# Designing a nanobody against a bacterial UPF0033 domain-containing protein

The target was a UPF0033 domain-containing protein from bacteria.

Target sequence: MKPHADAVLDLRGTILPIAMLQFTKVFGEMKPGSIMEVLVGDQETKINLFNVLKAYPYELLELTESETVYRVSLKKGTKMSRI

Starting nanobody, numbered sequentially along the chain: QVQLQESGGGLVQAGGSLRLSCAASGIPLKDNTVAWYRQTPGKQRERIAIISRKGSIEYVDSVKGRFTISRDDAKNTMYLQMNSLIPEDTAVYYCNLGVKQDFGMVTFWGRGTQVTVSS

Co-folded model of the target and the binder:
Amino acid sequence: MKPHADAVLDLRGTILPIAMLQFTKVFGEMKPGSIMEVLVGDQETKINLFNVLKAYPYELLELTESETVYRVSLKKGTKMSRI
Amino acid sequence: QVQLQESGGGLVQAGGSLRLSCAASGIPLKDNTVAWYRQTPGKQRERIAIISRKGSIEYVDSVKGRFTISRDDAKNTMYLQMNSLIPEDTAVYYCNLGVKQDFGMVTFWGRGTQVTVSS
Repeated sequence: MKPHADAVLDLRGTILPIAMLQFTKVFGEMKPGSIMEVLVGDQETKINLFNVLKAYPYELLELTESETVYRVSLKKGTKMSRI
Repeated sequence: QVQLQESGGGLVQAGGSLRLSCAASGIPLKDNTVAWYRQTPGKQRERIAIISRKGSIEYVDSVKGRFTISRDDAKNTMYLQMNSLIPEDTAVYYCNLGVKQDFGMVTFWGRGTQVTVSS
């Protein structure tokens, strides 16, 4: 069952540095509680997406792989607290 | 923050009409693609009406002549006028905004509004 998404960002066919810029631009501006689906076409991009995600509060709602696409559903979290 | 909010759904008898609204904030509708989709339980979400970036309008056959998509760029709101409703039009209706950026595209979705057409 596919979760609802407030935004869908298709990164398939986009070179890796550009893909990460687009992701950070869109996801960085999303409100806590908003849901984004990200479509990536290869494992390298997926791995880099999760590395970039370390900079954000998020919840992974779903990660699925079909024949040609990884679908990553992310919920934007609240800002992380720091001491 | 881009947000889309649908309104105007509800219960209506067959043969009736409804007008759906979708207010956008955080990004203008002007020069972007706007669309309405609907989804019934157990089926994939279907695009039923679209206004392209160039202003061309298309509908799926099942709603042609009955539904009209429009937008008011000054109010940053898109609309779906639904006439001659039939029970098969019962679905959750979503507005959709497609934004082409220099290096790709992103689409935004509303949370949906229920339309129920009783016989």

All structures and effects on binding described here are estimates from structure prediction, and none was measured in an experiment.

## Step 1: Met105Gln and Phe108Glu

The replacements Met105Gln and Phe108Glu were made together in the nanobody's CDR3, and the variant ranked lower than the starting design. Originally, Met105 only grazed the target's Leu9, Asp10 and Gln22, while Phe108 packed against the target's Ala7. With both changed, the nanobody could not be placed on the target with confidence.

Each replacement exchanged a hydrophobic side chain for a polar one, and a charged glutamate is a poor partner for the methyl group of alanine. That may have been the problem, but the two effects could not be separated. The starting design remained the template, the best design so far and the basis for the next step.

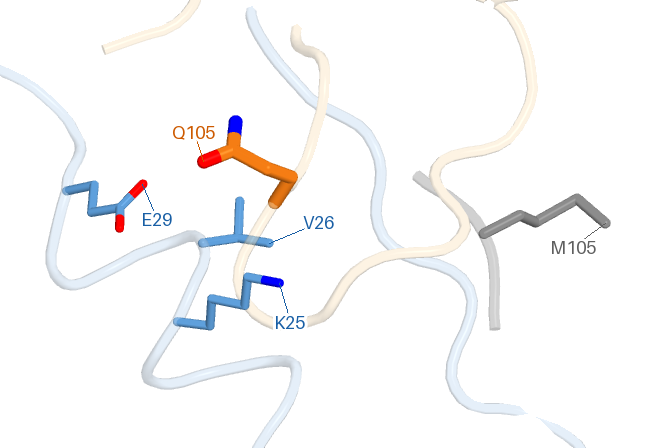
Met105Gln laid onto the earlier design's pose near target Lys25, Val26 and Glu29, with the old side chain in gray, the new one in orange and target residues in blue. Only one of the repeated predictions is pictured each time, with dashes for its possible hydrogen bonds; the text follows the consensus of the predictions, so the two can differ.

## Step 2: Gly104Tyr

With Gly104Tyr in CDR3, the design ranked about level with the template. Glycine, which has no side chain, had made only faint contact with Gln22 on a target helix. Tyrosine packed against target Leu9 and Gln22 and formed a hydrogen bond to the latter. Nearby, the binder's Phe103 gained a backbone hydrogen bond to target Thr14, and Met105 paired its backbone with that of target Asp10.

The position evidently had room for a large ring, although the contacts did not explain why these additions brought no benefit. The template was unchanged.

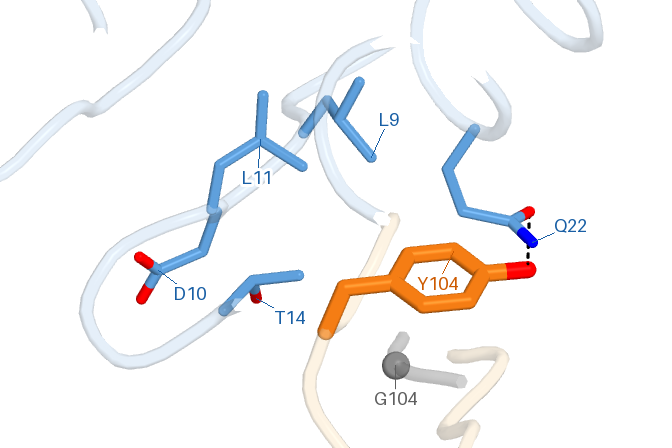
Gly104Tyr with target Leu9, Asp10, Leu11, Thr14 and Gln22.

## Step 3: Gly104Pro

Gly104Pro, at the same position, ranked higher. Where glycine had merely brushed the target's Gln22, proline packed against Leu9, Leu11, Thr14 and Gln22, spanning a strand, the loop after it and the helix. The binder's Met105 again gained a backbone hydrogen bond with target Asp10. Some packing was lost elsewhere: binder Gln3 with target Lys31, Phe103 with Ile18, and Val106 with Val26.

Proline offers a compact nonpolar ring and restricts the backbone, whereas glycine leaves it very flexible. A close fit and a stiffer loop may therefore both have helped. The bond to Asp10 was unlikely to be the whole explanation, since it had also appeared with tyrosine. Pro104 was carried into the new template.

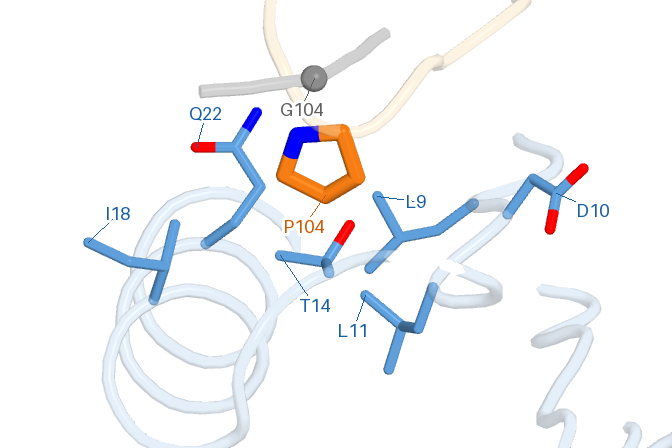
Gly104Pro with target Leu9, Asp10, Leu11, Thr14, Ile18 and Gln22.

## Step 4: Thr107Ile

The CDR3 replacement Thr107Ile ranked far lower. Thr107 had formed a backbone-to-backbone hydrogen bond with Val8 in a target strand, and the isoleucine variant had no reliable predicted pose.

Isoleucine has the same backbone groups and is also branched at its beta carbon, so this contact did not explain the drop. The loss of threonine's hydroxyl or the extra bulk may have mattered. Threonine was kept.

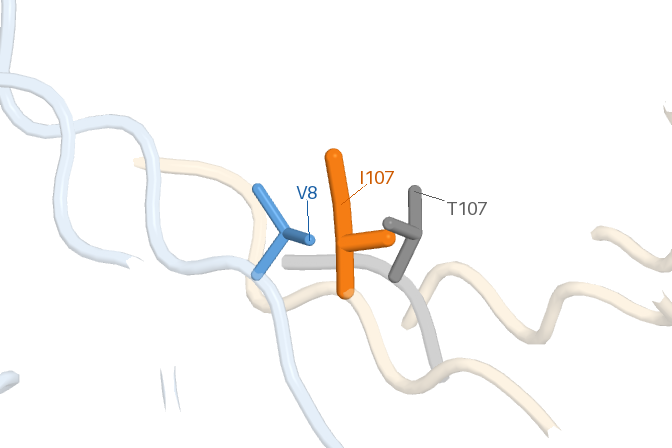
Thr107Ile beside target Val8.

## Step 5: Phe103Leu

Phe103Leu in CDR3 ranked higher than the template. By this stage the phenylalanine lay only loosely against the target's Gly13, Thr14, Ile18 and Gln22. Leucine packed against Gln22.

Leucine keeps the hydrophobic character of phenylalanine but is smaller and lacks its rigid, flat ring. It may have settled more easily between the target's loop and helix in the arrangement adopted with Pro104. The template now carried Leu103 and Pro104.

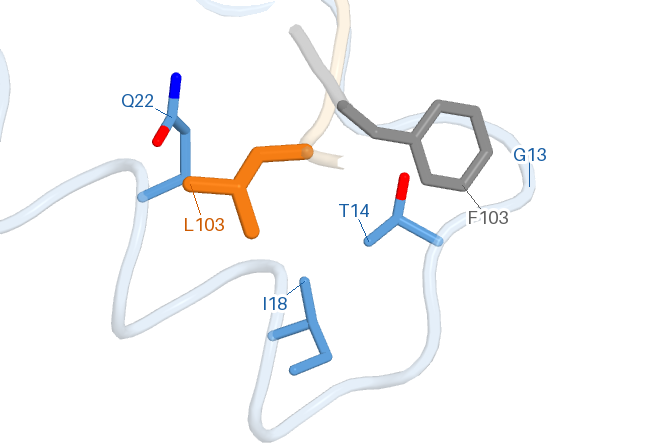
Phe103Leu with target Gly13, Thr14, Ile18 and Gln22.

## Step 6: Phe108Arg

Phe108Arg sent the design far lower in the ranking. The CDR3 phenylalanine had rested on Ala7 of the target strand, and with arginine the prediction no longer settled on a convincing complex.

Arginine replaces a broad nonpolar face with a flexible chain and a charge that needs water or a polar partner, which alanine's side chain cannot supply. Together with step 1, this suggested that charge suited the position poorly, though only arginine was tested alone. The template kept Phe108.

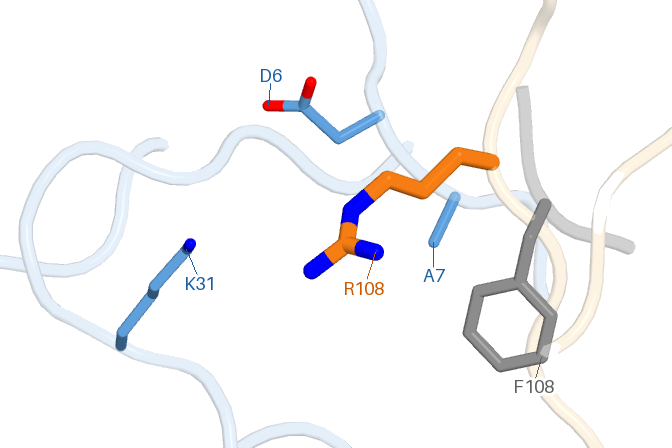
Phe108Arg with target Asp6, Ala7 and Lys31.

## Step 7: Met105Val and Val106Leu

Made together in CDR3, Met105Val and Val106Leu ranked far higher. Val105 preserved the backbone hydrogen bond that methionine had made with target Asp10. Val106 had been in only marginal contact with target Val8, Leu9 and Gln22, whereas Leu106 packed against Leu9 and Val26. The neighbors gained too: binder Gln101 formed a hydrogen bond to target Gln22, Leu103 packed against Gly13, and Pro104 regained packing against Leu9.

Leucine reaches one carbon farther than valine, which probably let it bridge the hydrophobic side chains of the target's strand and helix. Valine at 105 favors an extended backbone and may have supported the strand pairing. This step alone could not divide the credit, and both replacements entered the template.

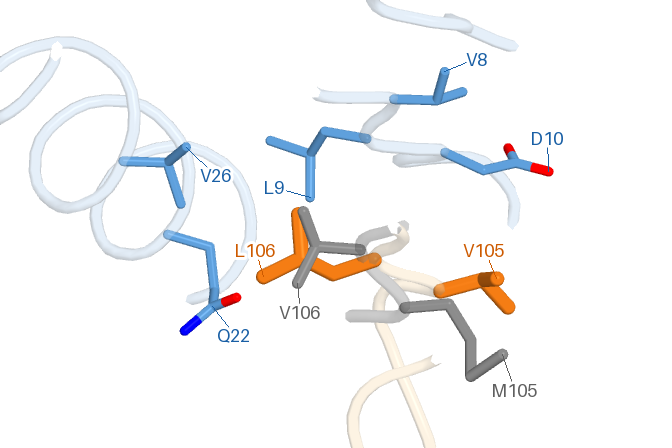
Val106Leu and Met105Val with target Val8, Leu9, Asp10, Gln22 and Val26.

## Step 8: Gln101Thr

The variant carrying Gln101Thr in CDR3 ranked far lower. Gln101 had supplied the newly gained hydrogen bond to the target's Gln22, and with threonine the position of the nanobody became uncertain.

Threonine can also form hydrogen bonds, but its hydroxyl sits close to the backbone. The longer reach of glutamine's amide was probably needed to meet the helix. Gln101 stayed.

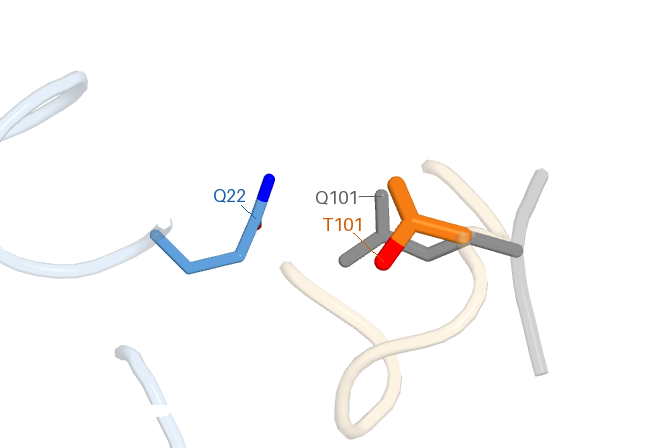
Gln101Thr laid onto the earlier design's pose, beside target Gln22.

## Step 9: Leu106Phe

Leu106Phe ranked far below the template. Leucine had fitted against target Leu9 and Val26, while phenylalanine gave no trustworthy binding arrangement.

Both side chains are hydrophobic, so size and shape were the likelier cause. A rigid aromatic ring may have been too large for the space between strand and helix. The replacement was discarded.

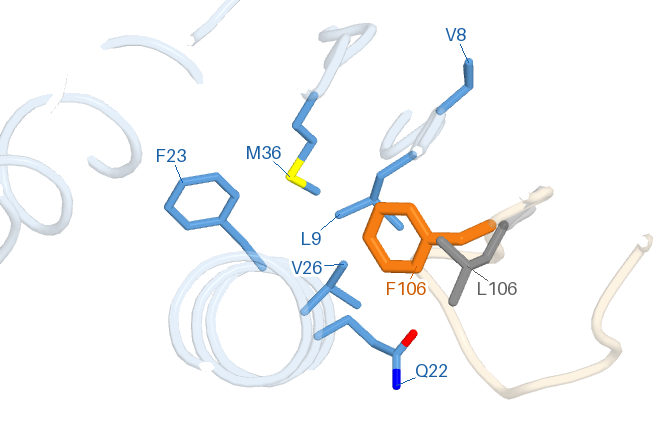
Leu106Phe laid onto the earlier design's pose, with target Val8, Leu9, Gln22, Phe23, Val26 and Met36.

## Step 10: Leu106Val

Leu106Val, which restored the starting residue, also ranked far lower. Valine still packed against target Leu9 but no longer against Val26, and the hydrogen bond between binder Gln101 and target Gln22 disappeared.

Because Val105 remained in place, this variant isolated the contribution of Leu106 and showed that the gain in step 7 depended on it. Valine was apparently too short to engage the helix as well. The template retained leucine.

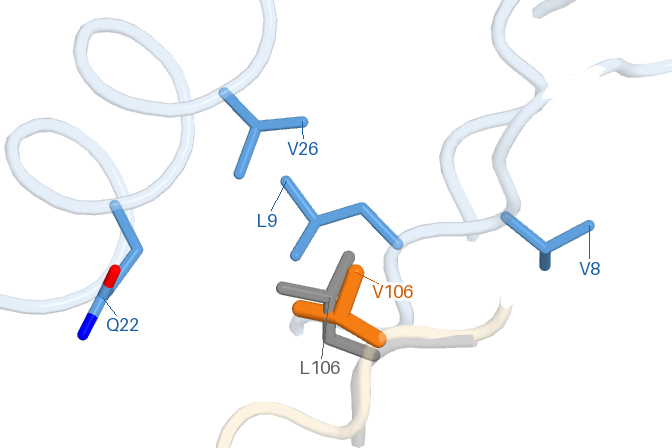
Leu106Val with target Val8, Leu9, Gln22 and Val26.

## Step 11: Phe108Tyr

After Phe108Tyr, the design ranked neither clearly higher nor clearly lower. Tyrosine packed against target Ala7 just as phenylalanine had.

The aromatic ring was preserved, and the added hydroxyl gained no evident partner on the target. Set beside the arginine variant, this suggested that the ring was the useful feature. The template continued with Phe108.

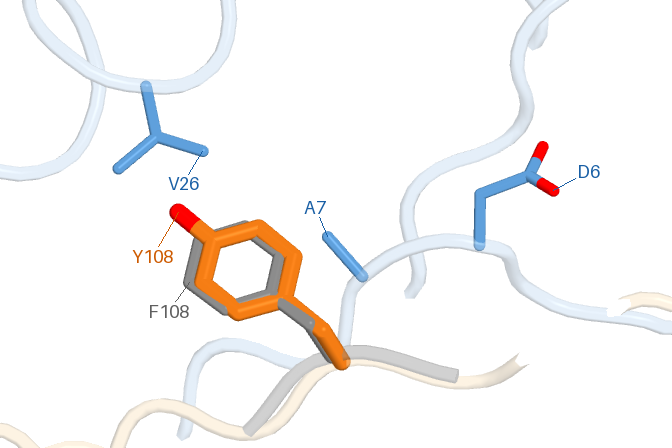
Phe108Tyr with target Asp6, Ala7 and Val26.

## Step 12: Asn32Gln

Asn32Gln, in CDR1, ranked about the same as the template. Neither asparagine nor glutamine made a lasting contact with the target.

Lengthening an amide side chain by one carbon, away from the interface, would be expected to do little to predicted binding. The replacement was not adopted.

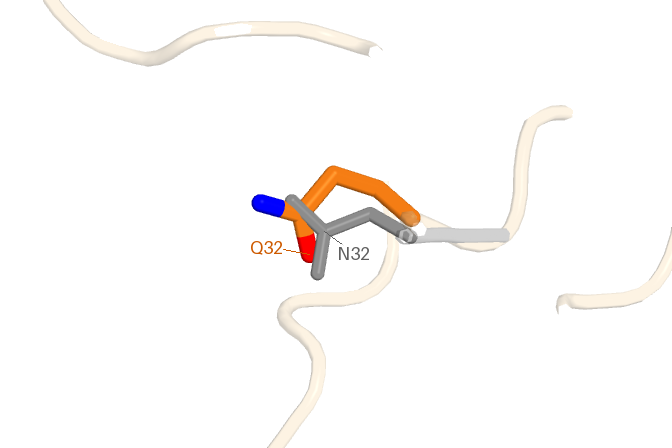
Asn32Gln, with no target residue close enough to be drawn.

## Step 13: Leu106Met

With Leu106Met in CDR3, the design ranked far lower. Methionine packed against target Leu9 and Val26, as leucine had. However, binder Gln101 lost its hydrogen bond to target Gln22, and Pro104 lost its packing against Thr14.

Touching the same partners was therefore not enough. Methionine is unbranched and more flexible, and it may have held the surrounding loop less precisely. Taken with the phenylalanine and valine variants, this pointed to a need for leucine's particular length and shape. Leu106 stayed in the template.

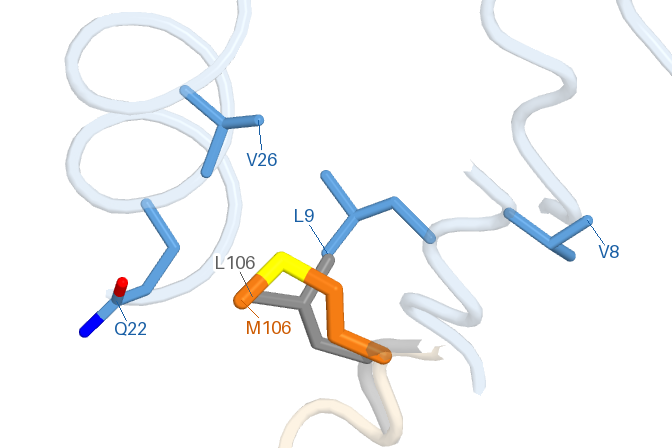
Leu106Met with target Val8, Leu9, Gln22 and Val26.

## Step 14: Thr107Ile

Thr107Ile was tried again, now on the template containing Leu103, Val105 and Leu106, and it again ranked far lower. Threonine's backbone had still been paired with target Val8, and the isoleucine variant once more lacked a dependable pose.

The preference for threonine thus held in both backgrounds, although the backbone contact still did not account for it. The template was left as it was.

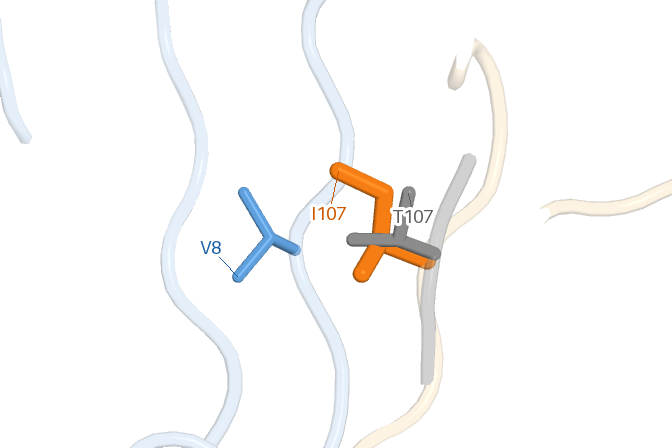
Thr107Ile laid onto the earlier design's pose, beside target Val8.

## Step 15: Pro104Arg

A far lower rank followed Pro104Arg in CDR3. Proline had nestled against target Leu9, Leu11, Thr14 and Gln22, and the arginine variant could not be positioned with any certainty.

Bulk alone was a doubtful explanation, because tyrosine had been tolerated here in the starting design. More plausibly, arginine removed the backbone restraint while bringing a charge to a partly hydrophobic surface. Proline was retained.

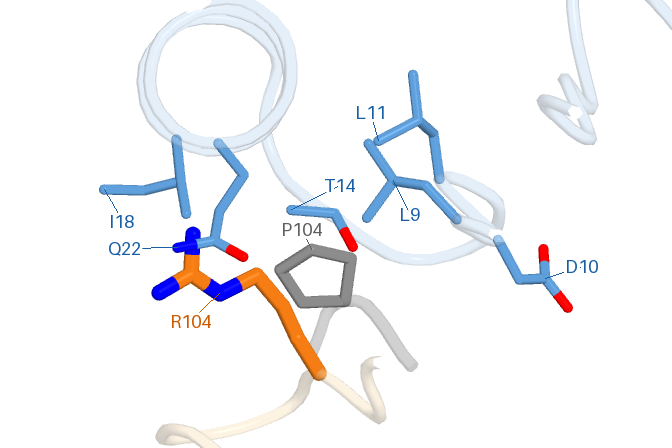
Pro104Arg laid onto the earlier design's pose, with target Leu9, Asp10, Leu11, Thr14, Ile18 and Gln22.

## Step 16: Val105Ala and Leu106Ser

The CDR3 pair Val105Ala and Leu106Ser ranked far lower than the template. Val105 had shared a backbone hydrogen bond with target Asp10, and Leu106 had packed against Leu9 and Val26. No well-defined complex was predicted after the change.

Serine is small and polar, so it was unlikely to replace leucine's hydrophobic packing. Alanine can still form the backbone bond but favors a strand less than valine does. The other variants at 106 made serine a likely cause, though neither replacement was tested alone. Both were discarded.

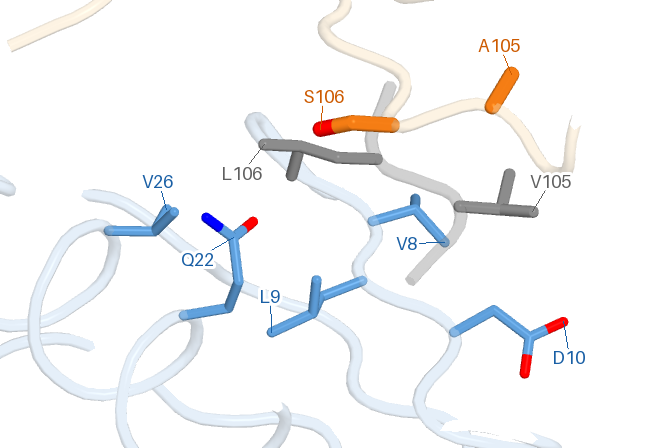
Leu106Ser and Val105Ala laid onto the earlier design's pose, with target Val8, Leu9, Asp10, Gln22 and Val26.

## The best design

The template from step 7 was the best design overall. It carried Phe103Leu, Gly104Pro, Met105Val and Val106Leu, ranked far higher than the starting nanobody, and had a confidently predicted interface.

Final sequence: QVQLQESGGGLVQAGGSLRLSCAASGIPLKDNTVAWYRQTPGKQRERIAIISRKGSIEYVDSVKGRFTISRDDAKNTMYLQMNSLIPEDTAVYYCNLGVKQDLPVLTFWGRGTQVTVSS

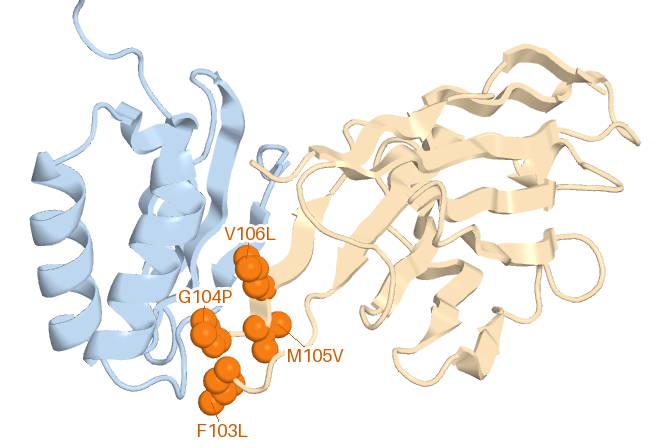
The whole final complex, with the target in pale blue, the binder in pale orange and the side chains that differ from the start as orange spheres.

## What this target wants from a binder

The predictions favored an interface built on CDR3 and the framework just after it, running alongside a target strand. The backbones of binder Val105, Thr107 and Trp109 formed hydrogen bonds with those of target Asp10, Val8 and Asp6, respectively. Framework residues added further contacts that no replacement tested: Arg111 made a salt bridge with target Asp6 and packed against His4, while Gln1 packed against target Lys31 and bonded to its backbone.

Among the side chains, the predictions favored leucine at 106 to span target Leu9 and Val26, and proline at 104 to sit against Leu9, Leu11, Thr14 and Gln22. They also favored the long polar glutamine at 101 to reach target Gln22, leucine over phenylalanine at 103 beside Gly13, and an aromatic ring, phenylalanine or tyrosine, at 108 over Ala7. Valine at 105 belonged to the best design, but its own contribution was never isolated.

The predictions argued against arginine at 104 or 108, shortening Gln101 to threonine, and exchanging Thr107 for isoleucine. At 106 they disfavored every alternative tried, whether smaller, bulkier or more flexible, so a well-matched shape appeared to matter there in addition to hydrophobicity.